The starting design is a 73-residue minibinder that rests its second and third helices, along with a trailing loop, against a putative lipoprotein from Pseudomonas fluorescens. All structures and binding effects described here come from computation, not experiment.

Target sequence: MSNTLFRTLALSSPLVLASCTTAAPTASTPVASKAIEAFVDICLKTAPSFAGSAEAAKRFGINDLQDMGFTRIGFTADKNLSVQLSEKECVVTTPEQPDDSLTRQLLSAAQTYSQTPVADRVPSKVRIQDNNFILQHDRNGGEAYVLLRNK

Starting binder sequence: SKKEELEAILKELEKMLEEDPDNERVRRNIEFAKALLKKIDEKGVDENILEIIEYLFGPNAPHPYEFPKSLLQ

Computed backbone of the complex, before any changes:
């Protein structure tokens, strides 16, 4: 398109649109964006009990949880998103993502739900509806976003 | 067989735990392997079990997550 037959009209107006488009924030990868959204909906919004977490997981395509005793595990058909759910913890995982901002995004999202300030690091303590939790982002061999009940 | 593969994985994990007894990631993997072996003993190997084994222990598997023990108190 740059070269309509005449690059000329290349000038054409796209100038304005190009400016806006170029300045627009680059959308994160669908998997990365979906992971933080999933952690918010599956874990943060259902804390402290996590009673609604399995139903929330269905909205992300996780329909069949398997009971492993200490947790229930499920994942999307493409395996790009998984959950581990119990009374004590809520975990969302993805394959490794090369986005250095993900921990910051997690901490920012958690601040909306924490009654106390969220430290600028993981693991950190958060308090949701009078219950204490540990918030973790484990990036060793993949992405694991974790909300674990703290005694 | 898949059961034999999983048993070999469990033995390796148990050896790793002996060398690093405080490794919570290895402990969690051991719990998964034991739970899967129990399911195989009860129901045999089905498609769901195969998918979980491949997800947890396959060549592109993410590791289970880990917490510092000091934050579990």

On the binder's second helix, F32 lies among the target's M68, F70, T71, I73 and Q84, while R25 and R28 form salt bridges with the target's D138 and E89. The third helix sets I52 and Y55 against the target's F75 and its neighbors. The binder's loop, from H63 to L71, reaches target residues that include N140, V146 and P123. Each variant is made from the best design so far, the incumbent, and compared with it.

Consider Y55S. The binder's tyrosine lies against the target's I73, F75 and S82 and hydrogen-bonds to S82 and T93. Relative to the incumbent, predicted affinity is lowered. Serine touches only the target's F75 and K79, and the binder's R25 and N48 also lose contacts. Serine keeps a hydroxyl, but probably lacks the reach to use it and the ring to cover the nonpolar surface. The starting design stays.

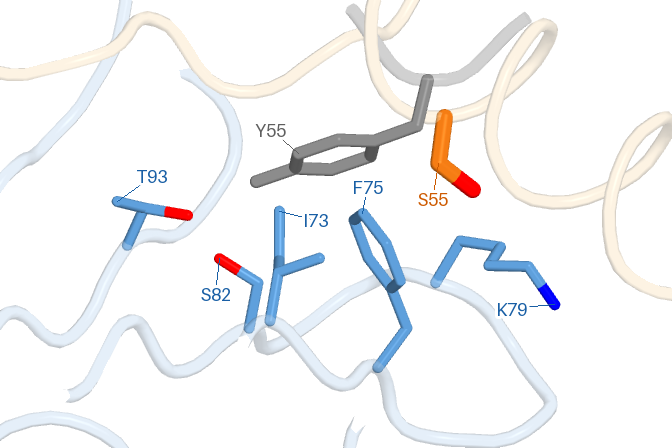
Y55S beside the target's I73, F75, S82 and T93, with the old side chain gray, the new one orange and target residues blue. The close-ups each come from a single predicted structure, whose polar contacts are dashed; the text follows the consensus of the predictions, so the two can differ.

L36Y changes a second-helix leucine that touches the target's M68. After this substitution, the binder is predicted to bind much more loosely. The variant cannot be placed reliably on the target, so its contacts are unknown. A large, rigid ring may not fit where leucine does, and L36 is kept.

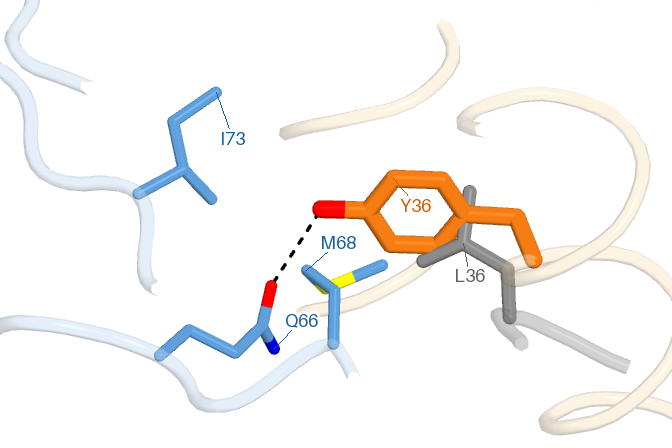
L36Y with the target's Q66, M68 and I73.

Next door, A35L replaces an alanine that also touches the target's M68. All told, this variant is expected to bind far more weakly. Leucine reaches both M68 and F70 on the target, so the contacts alone do not explain the result. The helix may sit too close here to accept extra bulk. Alanine stays.

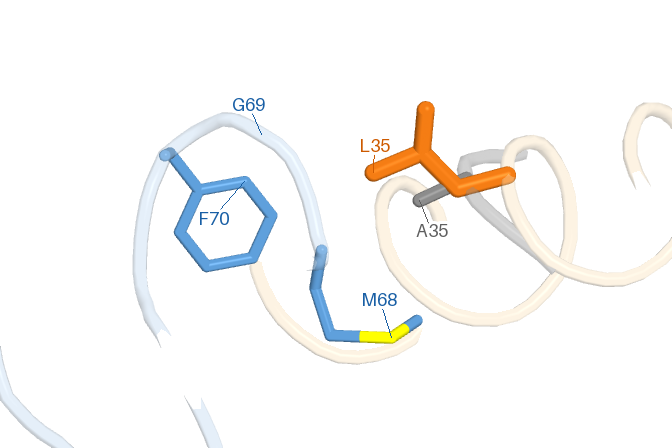
A35L with the target's M68, G69 and F70.

E31M, P64R and E66P come together. The binder's E31 rests on the target's F70, and in the loop P64 grazes the target's D138 while the backbone of E66 hydrogen-bonds to the target's Q136 and D138. Following these substitutions, the binder is predicted to bind more tightly, and it becomes the incumbent.

The pose shifts. M31 still meets the target's F70, R64 brushes G141, P66 has no lasting partner, and the binder's Y55 gains contact with the target's K79. Methionine plausibly suits an aromatic neighbor better than glutamate does, and moving a proline may reshape the loop, but no substitution can be credited alone.

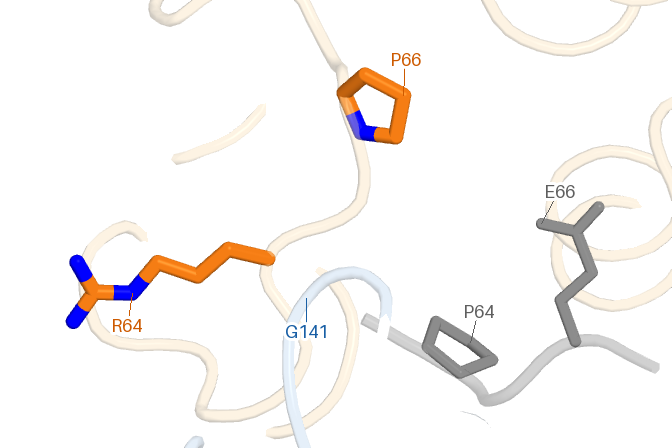
E66P and P64R near the target's G141, with the old binder laid onto the new pose.

The next variant pairs I52V with H63L. The binder's I52 touches the target's Q66 and F75, and H63, in the current pose, touches and hydrogen-bonds to the target's T93. Under this pair, computed affinity moves upward, and both are carried forward. V52 keeps its partners and adds the target's I73, while L63 gives up the hydrogen bond and lies against T93 and G142. Closer nonpolar packing may outweigh the lost bond, though either substitution could be responsible.

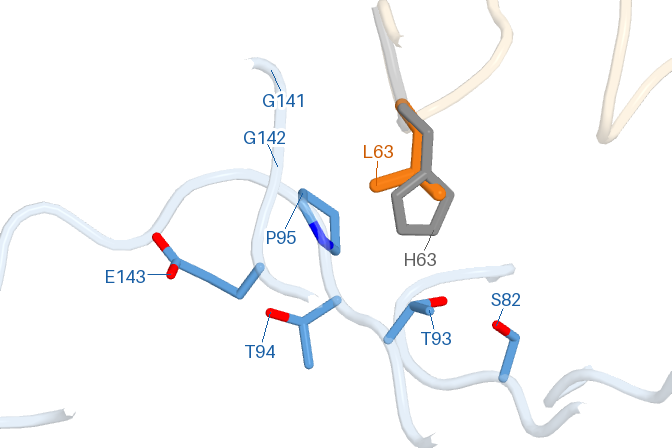
H63L among the target's T93, P95, G141 and G142.

E51R reverses a charge on the third helix, where the glutamate touches the target's F75 and K79 and forms a salt bridge with the lysine. In the model, this variant looks like a better binder than the incumbent, and it takes over. Arginine retains only the F75 contact, and the binder's V52 loses its own contact with that ring. The contacts do not explain the gain. Arginine may suit the aromatic surface or the acidic D64 nearby on the target, but it forms no new salt bridge.

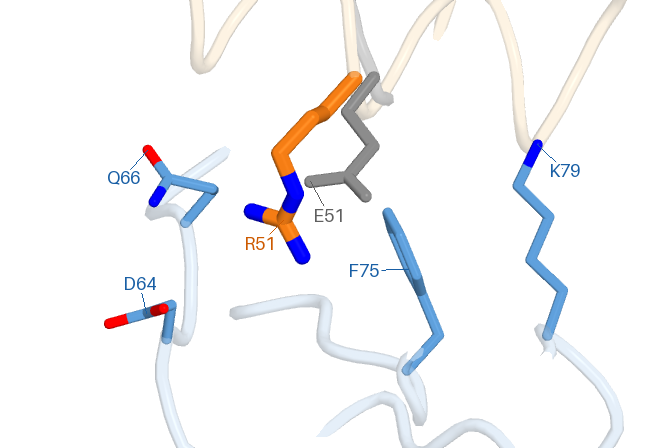
E51R with the target's D64, Q66, F75 and K79.

Consider L63R, at a loop leucine that now rests on the target's G142. Relative to the incumbent, modelled affinity is lowered. Arginine makes only glancing contact with the target's G141. A long, charged side chain probably prefers solvent to settling against a glycine, so L63 is kept.

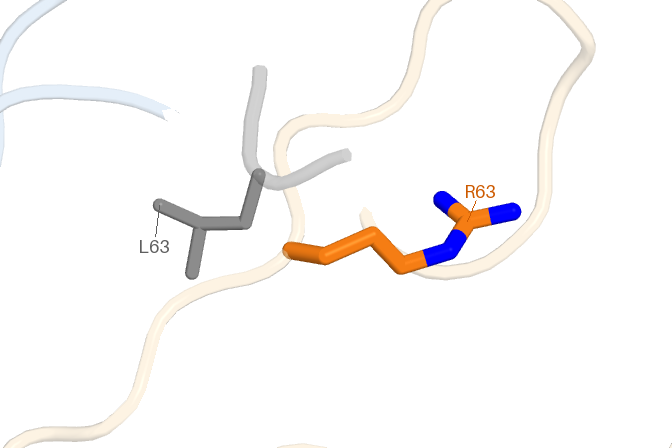
L63R, with the old binder laid onto the new pose and no target residue close enough to be drawn.

R28Y replaces a second-helix arginine that lies on the target's F70, hydrogen-bonds to Q84 and forms a salt bridge with E89. After this substitution, the binder is expected to bind far more loosely. Tyrosine only skims the target's E89. The binder's V52 regains the target's F75, but R64 loses a backbone hydrogen bond with the target's G141. A neutral ring apparently cannot replace arginine's combination of charge, reach and hydrogen bonding. The incumbent stands.

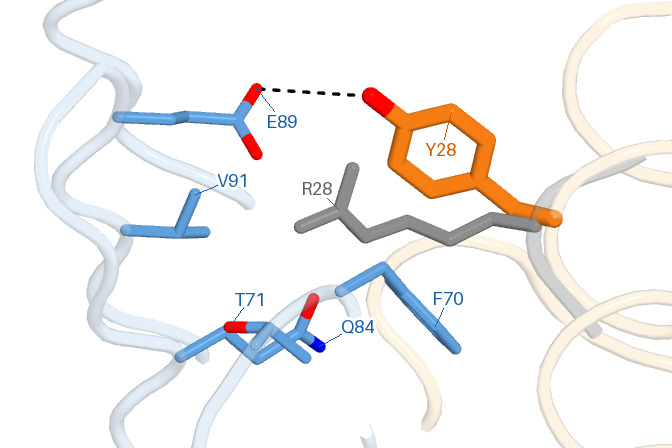
R28Y with the target's F70, Q84 and E89.

R28E puts an acid in place of the same arginine, the partner of the target's F70, Q84 and E89. All told, this variant is predicted to bind much more weakly, and no dependable pose emerges. Glutamate would face the like charge of the target's E89. Together with the tyrosine result, this suggests that losing the arginine's interactions is costly even without repulsion. R28 stays.

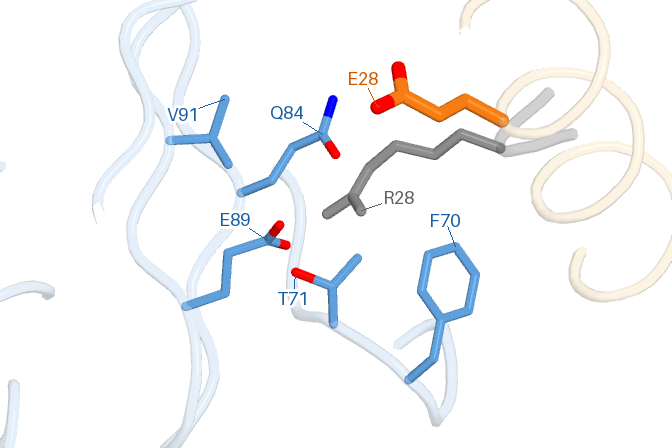
R28E laid onto the earlier design's pose, with the target's F70, Q84 and E89.

P62I alters a loop proline that lightly touches the target's K79, P95 and G141. Following this substitution, the binder is expected to bind less tightly. Isoleucine merely brushes G141, and the backbone hydrogen bond between the binder's R64 and that glycine disappears. Proline restricts the backbone, so it may matter more for shaping the loop than for touching the target. It is retained.

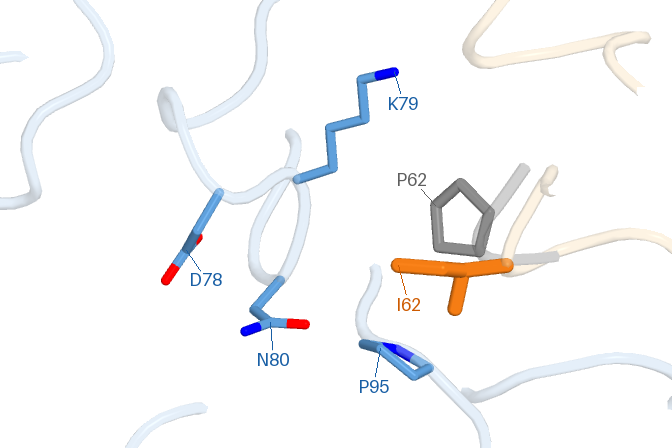
P62I with the target's D78, K79, N80 and P95.

L63V and Y65E change two loop residues, which rest on the target's G142 and N140 respectively. Under this pair, predicted affinity moves sharply downward, and neither is kept. V63 meets the target's G141 instead, while E65 lies against the target's D138, bonds to it through the backbone and hydrogen-bonds to N140. Placing one acid beside another may cost more than the new bonds return, although the shorter side chain at 63 could share the blame.

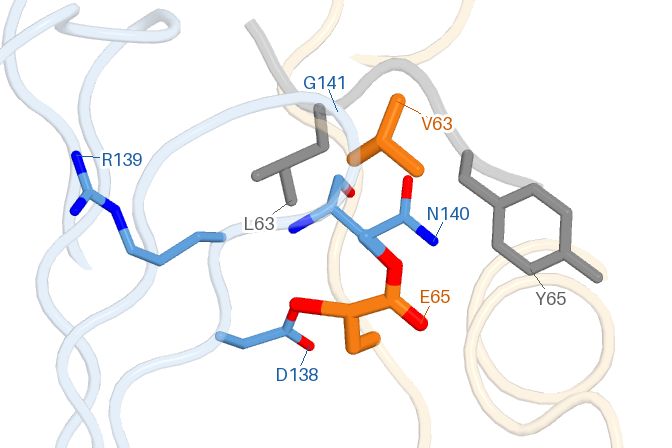
L63V and Y65E with the target's D138, N140 and G141, the old binder laid onto the new pose.

K39E, V52A and Y55F span both contacting helices. The binder's K39 touches the target's M68 and hydrogen-bonds to the backbone of D67, while V52 touches the target's Q66 and I73. Y55 lies along the target's I73, F75, K79 and S82, bonding to S82 and T93. In the model, this variant looks like a much worse binder than the incumbent and is set aside.

It sits in a different pose, with E39 forming a salt bridge to the target's K79, A52 touching that lysine and F55 moving to the target's T94 and P95. Reversing a charge, trimming a side chain and removing a hydroxyl could each undermine the earlier fit.

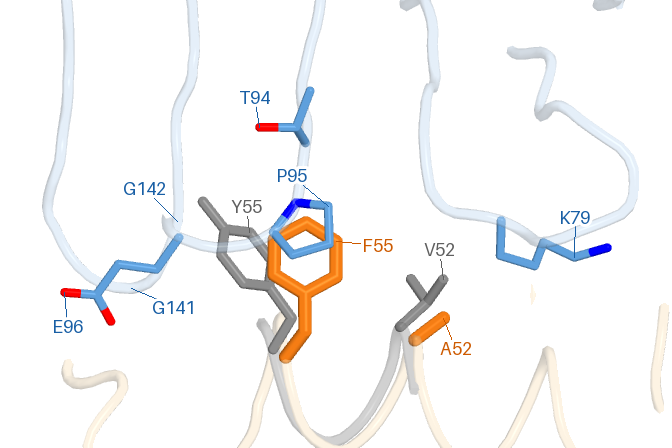
Y55F and V52A with the target's K79, T94 and P95, the old binder laid onto the new pose.

Consider R25E. This second-helix arginine forms a salt bridge with the target's D138 and hydrogen-bonds to the backbone of N140 and G141. Relative to the incumbent, computed affinity is greatly lowered. Glutamate finds no stable partner and the pose shifts, parting the binder's Y55 from the target's K79 and breaking the R64 bond to the target's G141. An acid cannot donate arginine's hydrogen bonds and is probably repelled by D138. R25 stays.

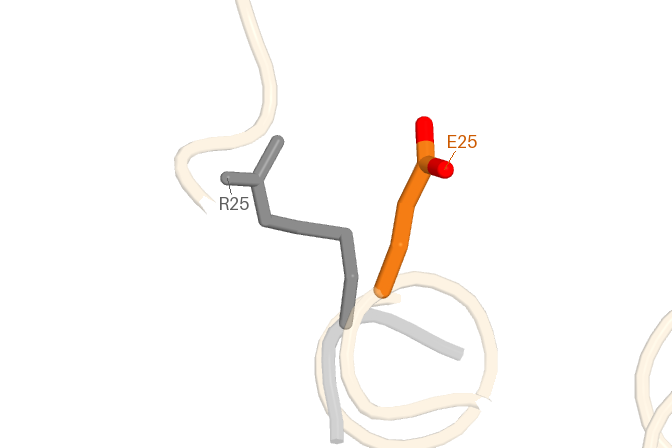
R25E, with the old binder laid onto the new pose and no target residue near enough to show.

K39H, Y55I and P62S arrive together. The binder's K39 holds the target's D67 and M68, Y55 covers the strands from the target's I73 to T93, and P62 grazes the target's K79, P95 and G141. After these substitutions, the binder is predicted to bind much more loosely, and none is carried forward.

In a shifted pose, H39 just reaches the target's Q66, I55 keeps only F75, and S62 meets D138. The binder's F67 picks up the target's I134, Q136 and L148, but R25 loses its bonds to D138 and N140, and F32 leaves the target's Q84. The new loop contacts seem a poor trade for these, though the cause cannot be pinned on one substitution.

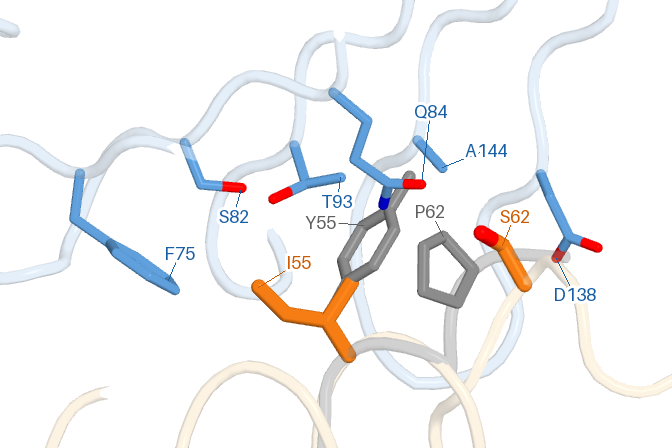
Y55I and P62S with the target's F75, S82, T93 and D138, the old binder laid onto the new pose.

N23L changes an asparagine in the loop just before the second helix, in faint contact with the target's N140. All told, this variant is expected to bind far more weakly. Leucine makes no persistent contact, and so small a change at the interface does not explain the result. Asparagine often caps the start of a helix, so it may help position the binder's R25. N23 is kept.

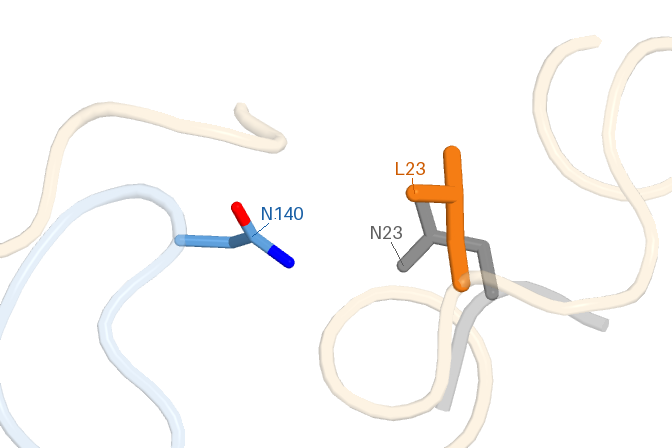
N23L beside the target's N140.

V26A, M31K and V52I form another combination. The binder's V26 has no regular target partner, M31 rests on the target's F70, and V52 touches the target's Q66 and I73. Following these substitutions, the binder is predicted to bind much less tightly, and the incumbent stands. A26 stays off the target and K31 and I52 keep the same partners, while the binder's K39 loses the target's M68. The contacts explain little. Weaker packing within the binder, a charge beside F70 or extra bulk at 52 could each contribute.

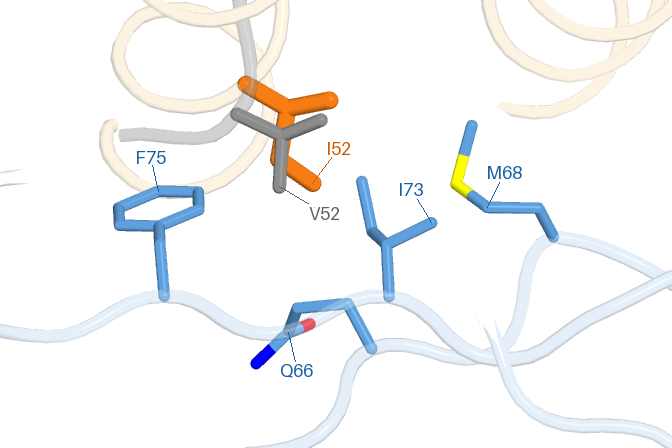
V52I with the target's Q66, M68, I73 and F75.

The best design overall is the one reached with E51R, which also carries E31M, I52V, H63L, P64R and E66P. It is predicted to bind far better than the starting design, and its interface is modelled with confidence.

Final binder sequence: SKKEELEAILKELEKMLEEDPDNERVRRNIMFAKALLKKIDEKGVDENILRVIEYLFGPNAPLRYPFPKSLLQ

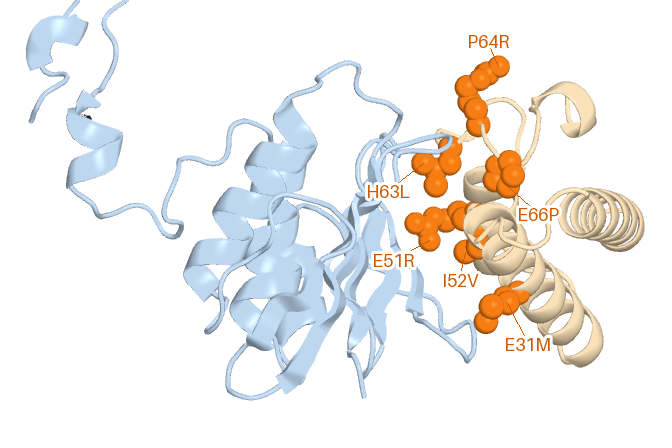
The whole final complex, with the target pale blue, the binder pale orange and side chains that differ from the start as orange spheres.

For this target, the predictions favor a nonpolar center flanked by arginines. Binder R25 pairs with the target's D138 and the backbone of N140 and G141, and R28 engages the target's F70, Q84 and E89. F32, never varied, sits at the center, with small A35 and aliphatic L36 against the target's M68. Y55 supplies both a ring for the target's I73 and F75 and a hydroxyl for S82 and T93, and arginine is preferred to glutamate at binder position 51.

In the binder's loops, the predictions favor N23, P62 and leucine over arginine at 63. M31, V52, R64 and P66 belong to the best design but were introduced only in combinations, and the support for K39 and Y65 is similarly indirect. The changes to avoid are acids at 25 or 28, tyrosine at 28, added bulk at 35 or 36, and loss of the tyrosine at 55.